The target is an HPt domain-containing protein from an unclassified Oleiphilus.

Target sequence, possibly a single domain of the protein: MIDIDALSARLGNNATIVEKILGIFTTQYDSGAPVFESAITSGNTEEIYHLAHSLKGALANMCADEDAAAAAELESAARSGEIPEAHLVSEMEARIRAINEQIHTHLG

Starting nanobody (VHH), numbered sequentially rather than by an antibody scheme: QVQLVESGGGLVQAGGSLRLACIASGRTSLIQAAAWFRQAPGKEREFVAAIQRIDDSTYYGESVKGRFTISRDNAKNTVYLQMNRLKPEDTAVYFCAALTFYSFGLDPADEYDFWGQGTQVTVSS

Folding the sequences together gives this model.
């Protein structure tokens, strides 16, 4: 889950910038389709790596550290040339959905 | 995927100017920040400049502050580095790099996932 108070504090309590950062995430990750599905179906571990790396960075910068750690696990498997285990991918997708819901609730 | 191609490098005398361009293609809407790094022979890669998409804020390495200007042209998917008052110490291969997320720190090279192949800048004394 995003620590919105921590994020806001890092941004000098600038609500406009906070909302823009949250909106960048939903624009990129709230598309209705699972984030990793296409890359996993094609067996493209390089694409899985890039997706996981970008997601990890986004979550960490939004102060969602536990969710960023989950993305790092997918990143590590893909860096090794492996398809991440299905349950890890499913859990990551559930975390993404929860984050998107949190953002929508916050933005009102 | 994002592809980055640099151009504008070359040989220039000290005190001169060059303008580098970095043209992005592919899924360019994913780019949230772009940066220039440089690497001289036998030295580590050095942060030069970066620009954030969200507000066009710019950041500069201490060695280039006041001499270099980073800018972007969204219509052309291009980021520029205007280099003025060049010194022999600016001689390096210059790399364009891109981030796909908002970041509070733009100078760590290992955050950047997409890189160009580099363009040589040589400043003669």

All structures and binding outcomes described here come from a structure prediction model, and none has been measured experimentally.

Round 1 makes Phe101→Leu in CDR3 of the starting design, which serves as the first reference, and predicted binding is much weaker. Phe101 lies against target Ser54, Gly57 and Ala58, whereas the leucine variant cannot be placed reliably on the target. These small helical residues probably form a shallow surface that a broad, flat ring covers better than a branched side chain does.

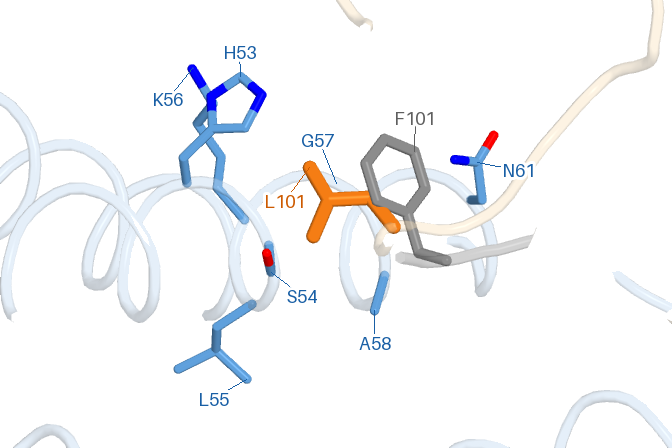
Phe101→Leu, overlaid on the earlier pose, with the old side chain in gray, the new one in orange and target residues, including Ser54, Gly57 and Ala58, in blue. Throughout, dashed lines are the polar contacts of just the one model drawn; the text goes by what most predictions agree on, which may be fewer bonds.

Round 2 combines Ile54→Val/Thr100→Pro/Tyr102→Arg and is strongly disfavored by the calculation. In the reference, Ile54 of CDR2 touches target Lys20 and Ile24, Thr100 hydrogen-bonds to target Ser54, and Tyr102 meets target Ile21 while its backbone bonds to target Asn61. The variant has no dependable pose. Proline may distort CDR3 and arginine may suit a nonpolar neighbor poorly, but their effects are not separated.

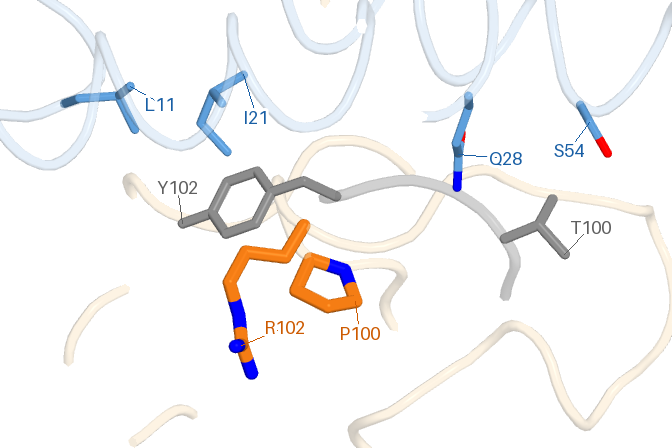
Tyr102→Arg and Thr100→Pro with target Leu11, Ile21, Gln28 and Ser54.

In round 3, Glu111→Gln makes the nanobody far more likely to bind, by the model. The backbone hydrogen bond to target His53 passes from binder residue 111 to Asp110, leaving Gln111 only grazing the histidine, and binder Ile54 loses contact with target Ile24. Removing a negative charge may let the loop settle more favorably, although the contacts do not explain so large a gain. This variant becomes the reference.

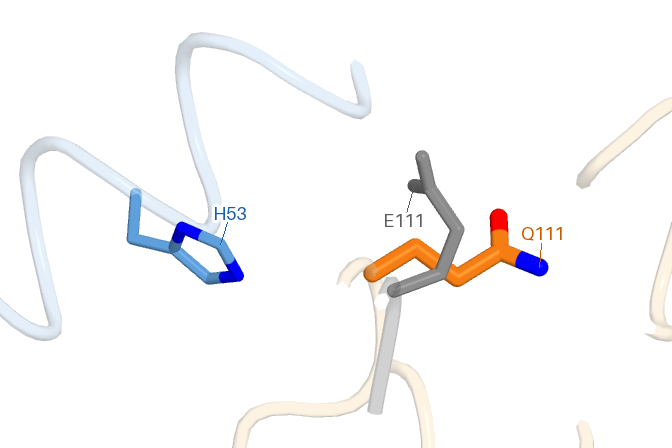
Glu111→Gln beside target His53.

Round 4, Phe101→Ser/Phe104→Tyr/Tyr112→Trp, is predicted to be very harmful. In the reference, Phe101 covers target Gly57, Ala58 and Asn61, Phe104 nestles among target Leu7, Arg10, Leu11 and Asn61, and Tyr112 just brushes target His53. No reliable complex emerges for the variant. Loss of the ring at 101 is a plausible cause given round 1, though the two enlarged aromatics may contribute.

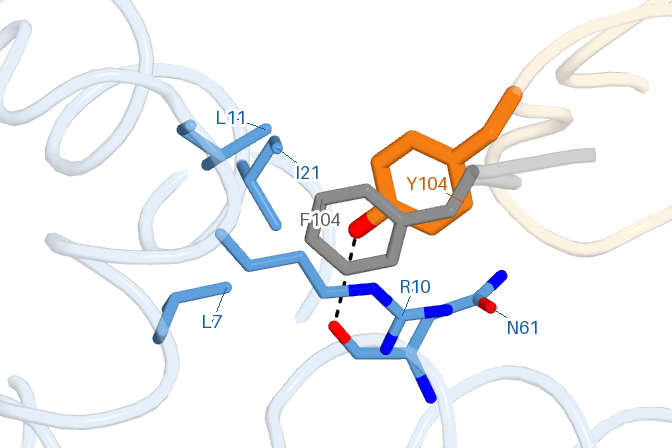
Phe104→Tyr with target Leu7, Arg10, Leu11, Ile21 and Asn61.

Round 5 pairs Leu106→Val/Asp113→Thr, and the calculation strongly disfavors it. Binder Leu106 has no persistent target contact, while Asp113 hydrogen-bonds to target His50 and rests against both it and His53. The variant's placement is uncertain, so a change at the histidines cannot be distinguished from an indirect effect on the shape of CDR3.

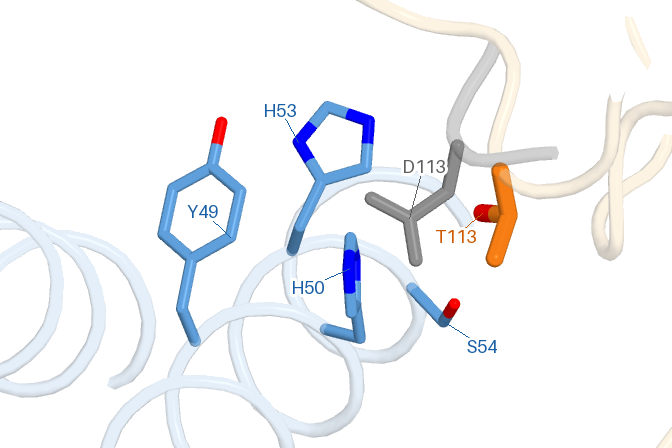
Asp113→Thr near target Tyr49, His50, His53 and Ser54.

With Ile54→Leu/Tyr102→Arg/Phe104→Val in round 6, predicted binding is much weaker. The reference sets Ile54 against target Lys20, Tyr102 against target Leu11 and Ile21, and Phe104 on the adjoining patch around target Leu7. The model finds no convincing arrangement for the variant. Removing both rings probably leaves this largely hydrophobic surface poorly covered, but no single substitution can be blamed.

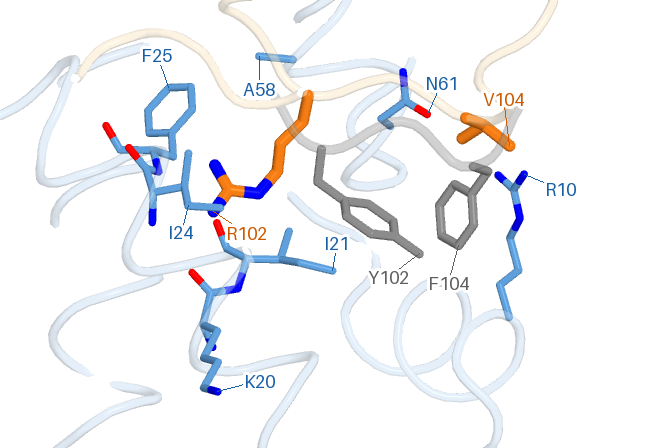
Phe104→Val and Tyr102→Arg, overlaid on the earlier pose, with target residues including Arg10, Ile21, Ile24 and Asn61.

Round 7 introduces Ile54→Val/Asp113→Glu, which is predicted to be helpful. Val54 keeps the contact with target Lys20 and adds one with Ile17. Glu113 gives up the aspartate's contacts with target His50 and His53, instead touching and hydrogen-bonding to target Ser54, plausibly because its extra methylene extends the carboxylate's reach. Either substitution could supply the gain, and both pass into the reference.

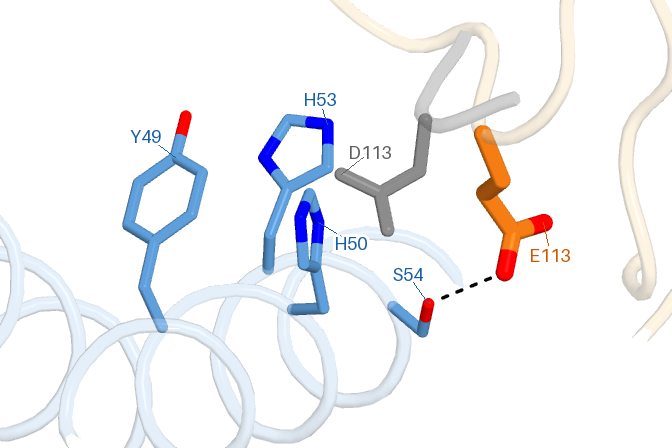
Asp113→Glu near target Tyr49, His50, His53 and Ser54.

In round 8, Glu113→Thr is disfavored by the calculation. Threonine retains a hydrogen bond to target Ser54, adds one to His53, and sits against His50 and His53. Binder Phe114 also reaches target His50, and the Tyr102 backbone bonds to target Asn61. These added contacts do not account for the decline, a reminder that a busier interface need not be a better one.

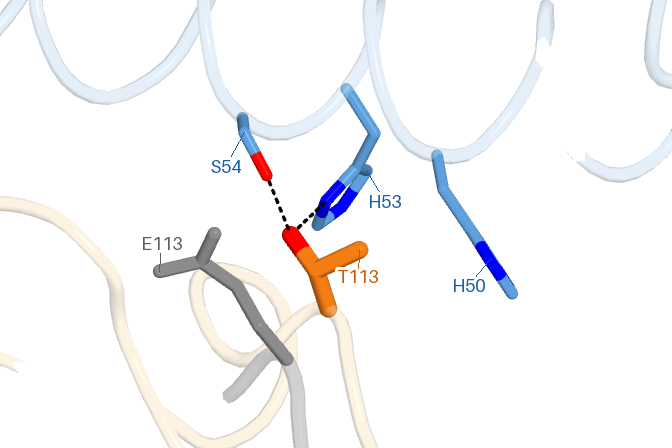
Glu113→Thr with target His50, His53 and Ser54.

Round 9 tests Leu30→Arg in CDR1, and predicted binding is essentially unchanged. Leu30 has no lasting target contact in this reference, whereas Arg30 hydrogen-bonds to target Gln28. Such a bond may do little more than replace the bonds both polar groups make with water. The reference keeps leucine.

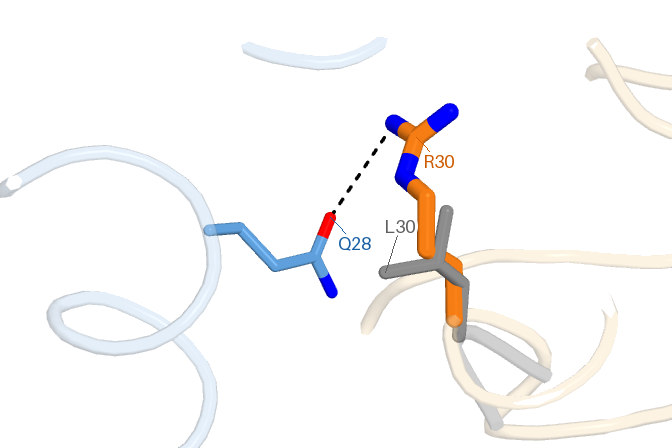
Leu30→Arg beside target Gln28.

Round 10 combines Leu30→Arg/Leu106→Val/Glu113→Thr, giving a design much less likely to bind, by the model. Arg30 forms a salt bridge with target Glu47, Val106 stays off the target, and Thr113 touches target His50 without the glutamate's bond to Ser54. Binder Gln1, Thr100 and Tyr102 gain hydrogen bonds, but Gln32 leaves target Ile24, Tyr102 leaves target Leu11, and the Phe104 backbone loses its bond to target Asn61. Such scattered changes suggest a shifted pose for which the new polar contacts do not compensate.

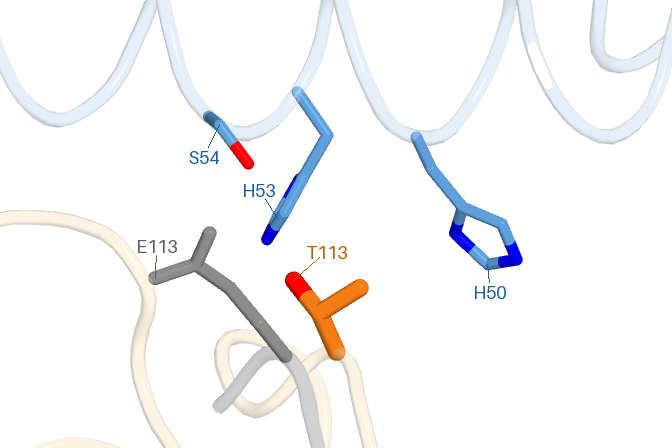
Glu113→Thr near target His50, His53 and Ser54.

Round 11 combines Leu30→Arg/Pro108→Glu/Glu113→Thr, and predicted binding is stronger. Arg30 lies along target Gln28 and bonds to it through both backbone and side chain. Thr113 rests on target His50 and His53 and bonds to His53 and Ser54, while binder Gln111 gains a bond to target Asn61. Like the proline before it, Glu108 makes no stable target contact. Since neither of the other substitutions helps alone, it may act through loop shape or charge, or the substitutions may depend on one another. All three enter the reference.

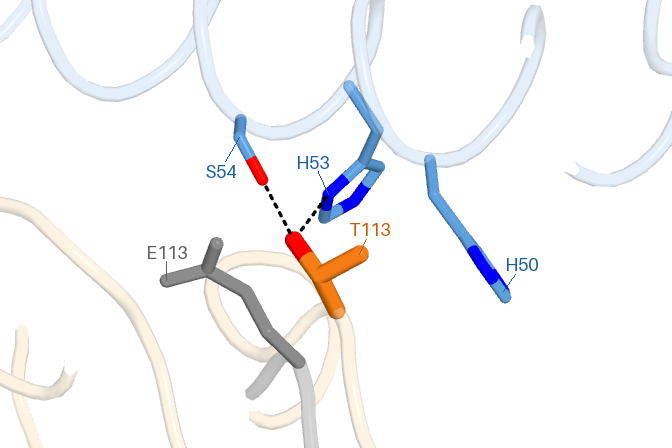
Glu113→Thr alongside target His50, His53 and Ser54.

In round 12, Arg30→Asn/Phe101→Ile is predicted to be very harmful. The pair alters the residues that hold target Gln28 and cover target Gly57, Ala58 and Asn61, and the variant adopts no trustworthy pose. Asparagine may be too short to stand in for arginine, and isoleucine, like leucine in round 1, lacks a flat face.

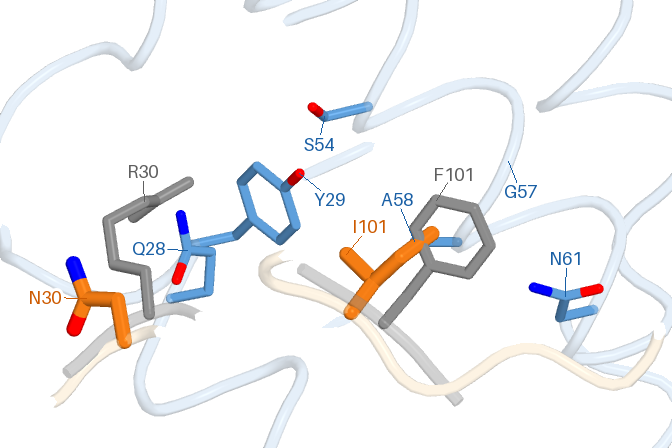
Phe101→Ile and Arg30→Asn with target residues including Gln28, Gly57, Ala58 and Asn61.

Round 13 makes Phe104→Tyr alone, and predicted binding is weaker. Tyr104 hydrogen-bonds to target Arg10 and the backbone of Asn61, but no longer touches Leu7. Binder Tyr102 trades target Leu11 for Ile17 and gains a backbone bond to Asn61, while the bonds from Thr100 to target Gln28 and from Gln111 to target Asn61 disappear. Accommodating the hydroxyl seems to cost hydrophobic packing against the target's leucines.

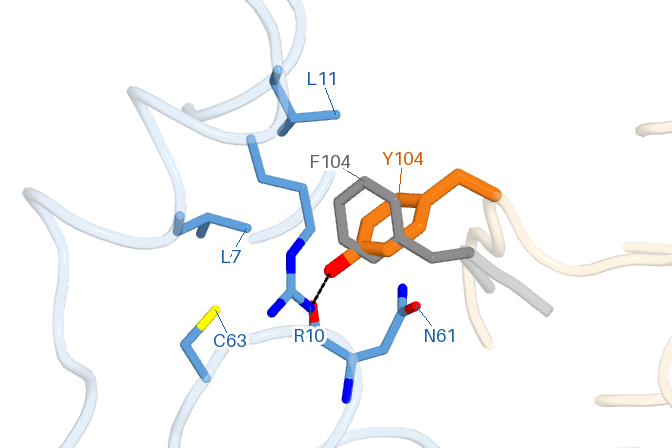
Phe104→Tyr with target Leu7, Arg10, Leu11, Asn61 and Cys63.

Round 14, Gln52→Arg/Leu106→Val, is predicted to be harmless but brings no gain. Neither binder position engages the target consistently before or after, although Arg30 loses its backbone bond to target Gln28. Val106 is therefore tolerated in this setting, which cautions against blaming it alone for rounds 5 and 10. The reference is unchanged.

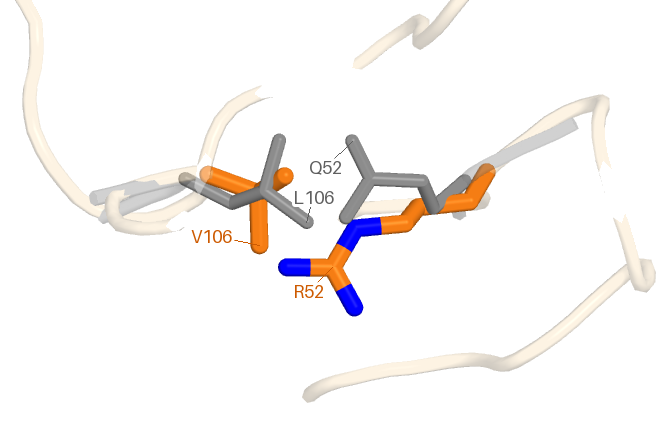
Gln52→Arg and Leu106→Val, with no target residue near enough to be drawn.

Round 15 applies Thr100→Ser/Phe101→Gln, which the calculation strongly disfavors. Ser100 keeps the backbone bond to target Gln28 and adds a bond to Ser54, while binder Arg30 shifts a bond from the side chain of Gln28 to its backbone. Gln101 still touches target Gly57 and Ala58 but no longer Asn61. A flexible polar amide is probably a poor replacement for the ring, although the serine's effect is not isolated.

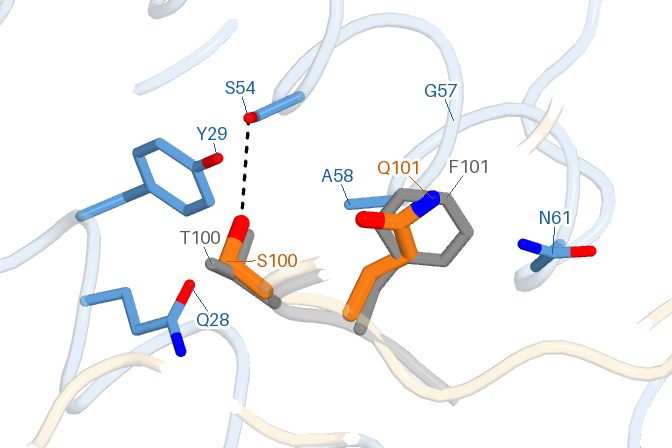
Phe101→Gln and Thr100→Ser with target residues including Gln28, Ser54, Gly57, Ala58 and Asn61.

In round 16, Tyr102→Arg leaves the nanobody far less likely to bind, by the model. Tyr102 lies against target Leu11 and Ile21, and the arginine variant cannot be positioned with confidence. These aliphatic residues offer nothing to balance a positive charge, which likely explains the penalty. This substitution may thus also have contributed to the declines in rounds 2 and 6.

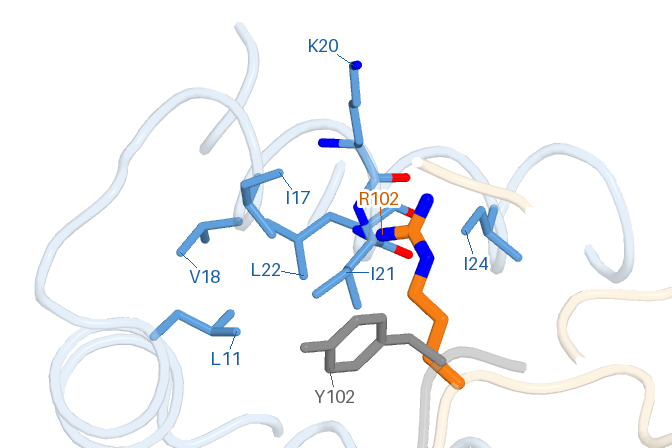
Tyr102→Arg, overlaid on the earlier pose, with target residues including Leu11, Ile17, Lys20 and Ile21.

Round 17 introduces Ser103→His/Gly105→His/Thr113→Leu, and predicted binding is much weaker. Ser103 and Gly105 only skim target Asn61, whereas His103 bonds to it and His105 grazes target Arg10. Leu113 contacts target Tyr49, His50 and His53 but cannot make the threonine's hydrogen bonds. Despite gains that include a salt bridge from binder Arg27 to target Glu47, Arg30 loses much of its hold on target Gln28 and Phe101 leaves target Asn61. Both loop crowding and the missing hydroxyl are possible causes.

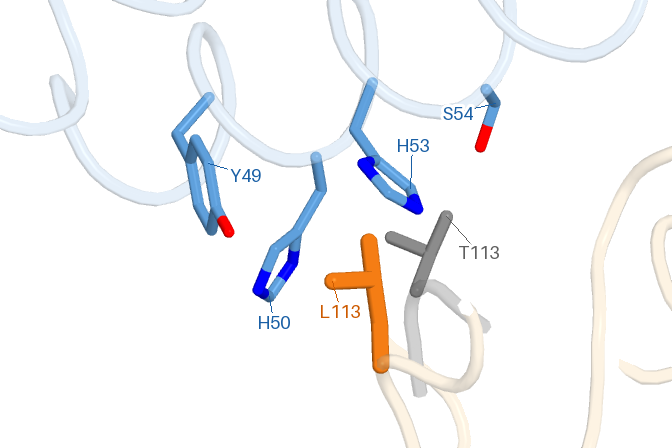
Thr113→Leu near target Tyr49, His50, His53 and Ser54.

Round 18, Phe101→Met/Tyr102→Phe/Asp110→Glu, is strongly disfavored by the calculation. Phe102 preserves the contacts with target Leu11 and Ile21, and Glu110 preserves the backbone bond to target His53. Met101 stays on target Ala58 but turns from Gly57 and Asn61 toward Ile24, Phe25 and Gln28, and binder Arg30 loses Gln28 entirely. Methionine may displace the arginine, though the other substitutions cannot be cleared.

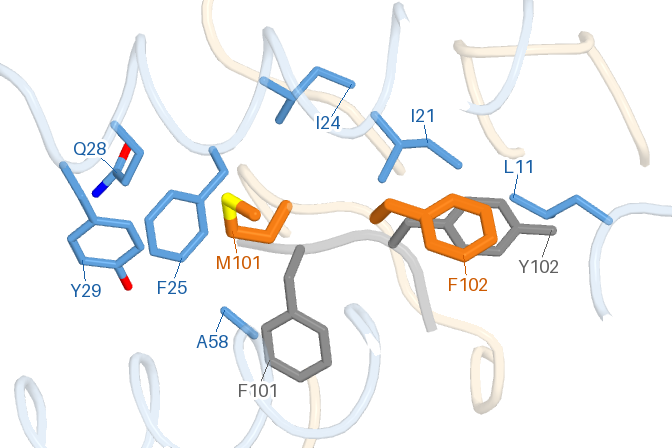
Phe101→Met and Tyr102→Phe with target residues including Leu11, Ile21, Ile24, Phe25, Gln28 and Ala58.

The best design overall is the reference from round 11, which differs from the start by Leu30→Arg/Ile54→Val/Pro108→Glu/Glu111→Gln/Asp113→Thr. Its interface is modelled with confidence, and its predicted binding is much stronger than that of the starting nanobody.

Final sequence: QVQLVESGGGLVQAGGSLRLACIASGRTSRIQAAAWFRQAPGKEREFVAAIQRVDDSTYYGESVKGRFTISRDNAKNTVYLQMNRLKPEDTAVYFCAALTFYSFGLDEADQYTFWGQGTQVTVSS

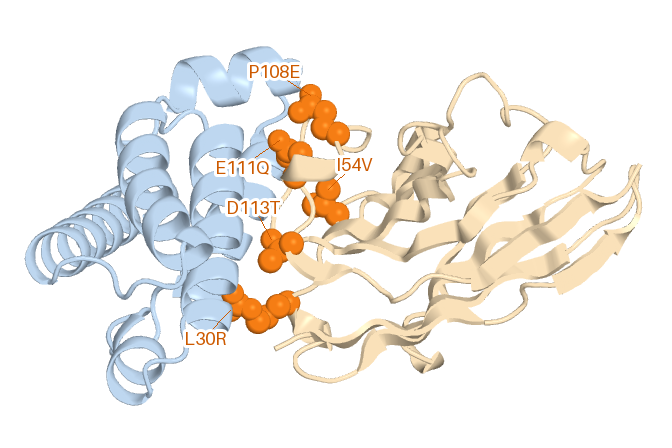
The final complex, with the target in pale blue, the binder in pale orange and the side chains that differ from the start as orange spheres.

For this target, the predictions favor an aromatic core in CDR3. Phe101 covers target Gly57, Ala58 and Asn61, Tyr102 meets target Leu11 and Ile21, and Phe104 sits among target Leu7, Arg10, Leu11 and Asn61. Every variant that replaces Phe101 or puts arginine at 102 is strongly disfavored, and even an added hydroxyl at 104 is predicted to be harmful.

Around this core, the calculation prefers neutral glutamine to glutamate at binder position 111, the only substitution that helps on its own. It also favors a long hydrogen-bond donor, Arg30, at target Gln28 and a small polar residue, Thr113, at target His50, His53 and Ser54, though this benefit appears only together with Glu108. Binder Gln32, Val54 and Phe114 add packing at the edges, and the backbones of Thr100 and Asp110 bond to target Gln28 and His53, respectively. The predictions argue against gaining hydrogen bonds or salt bridges at the expense of the aromatic packing.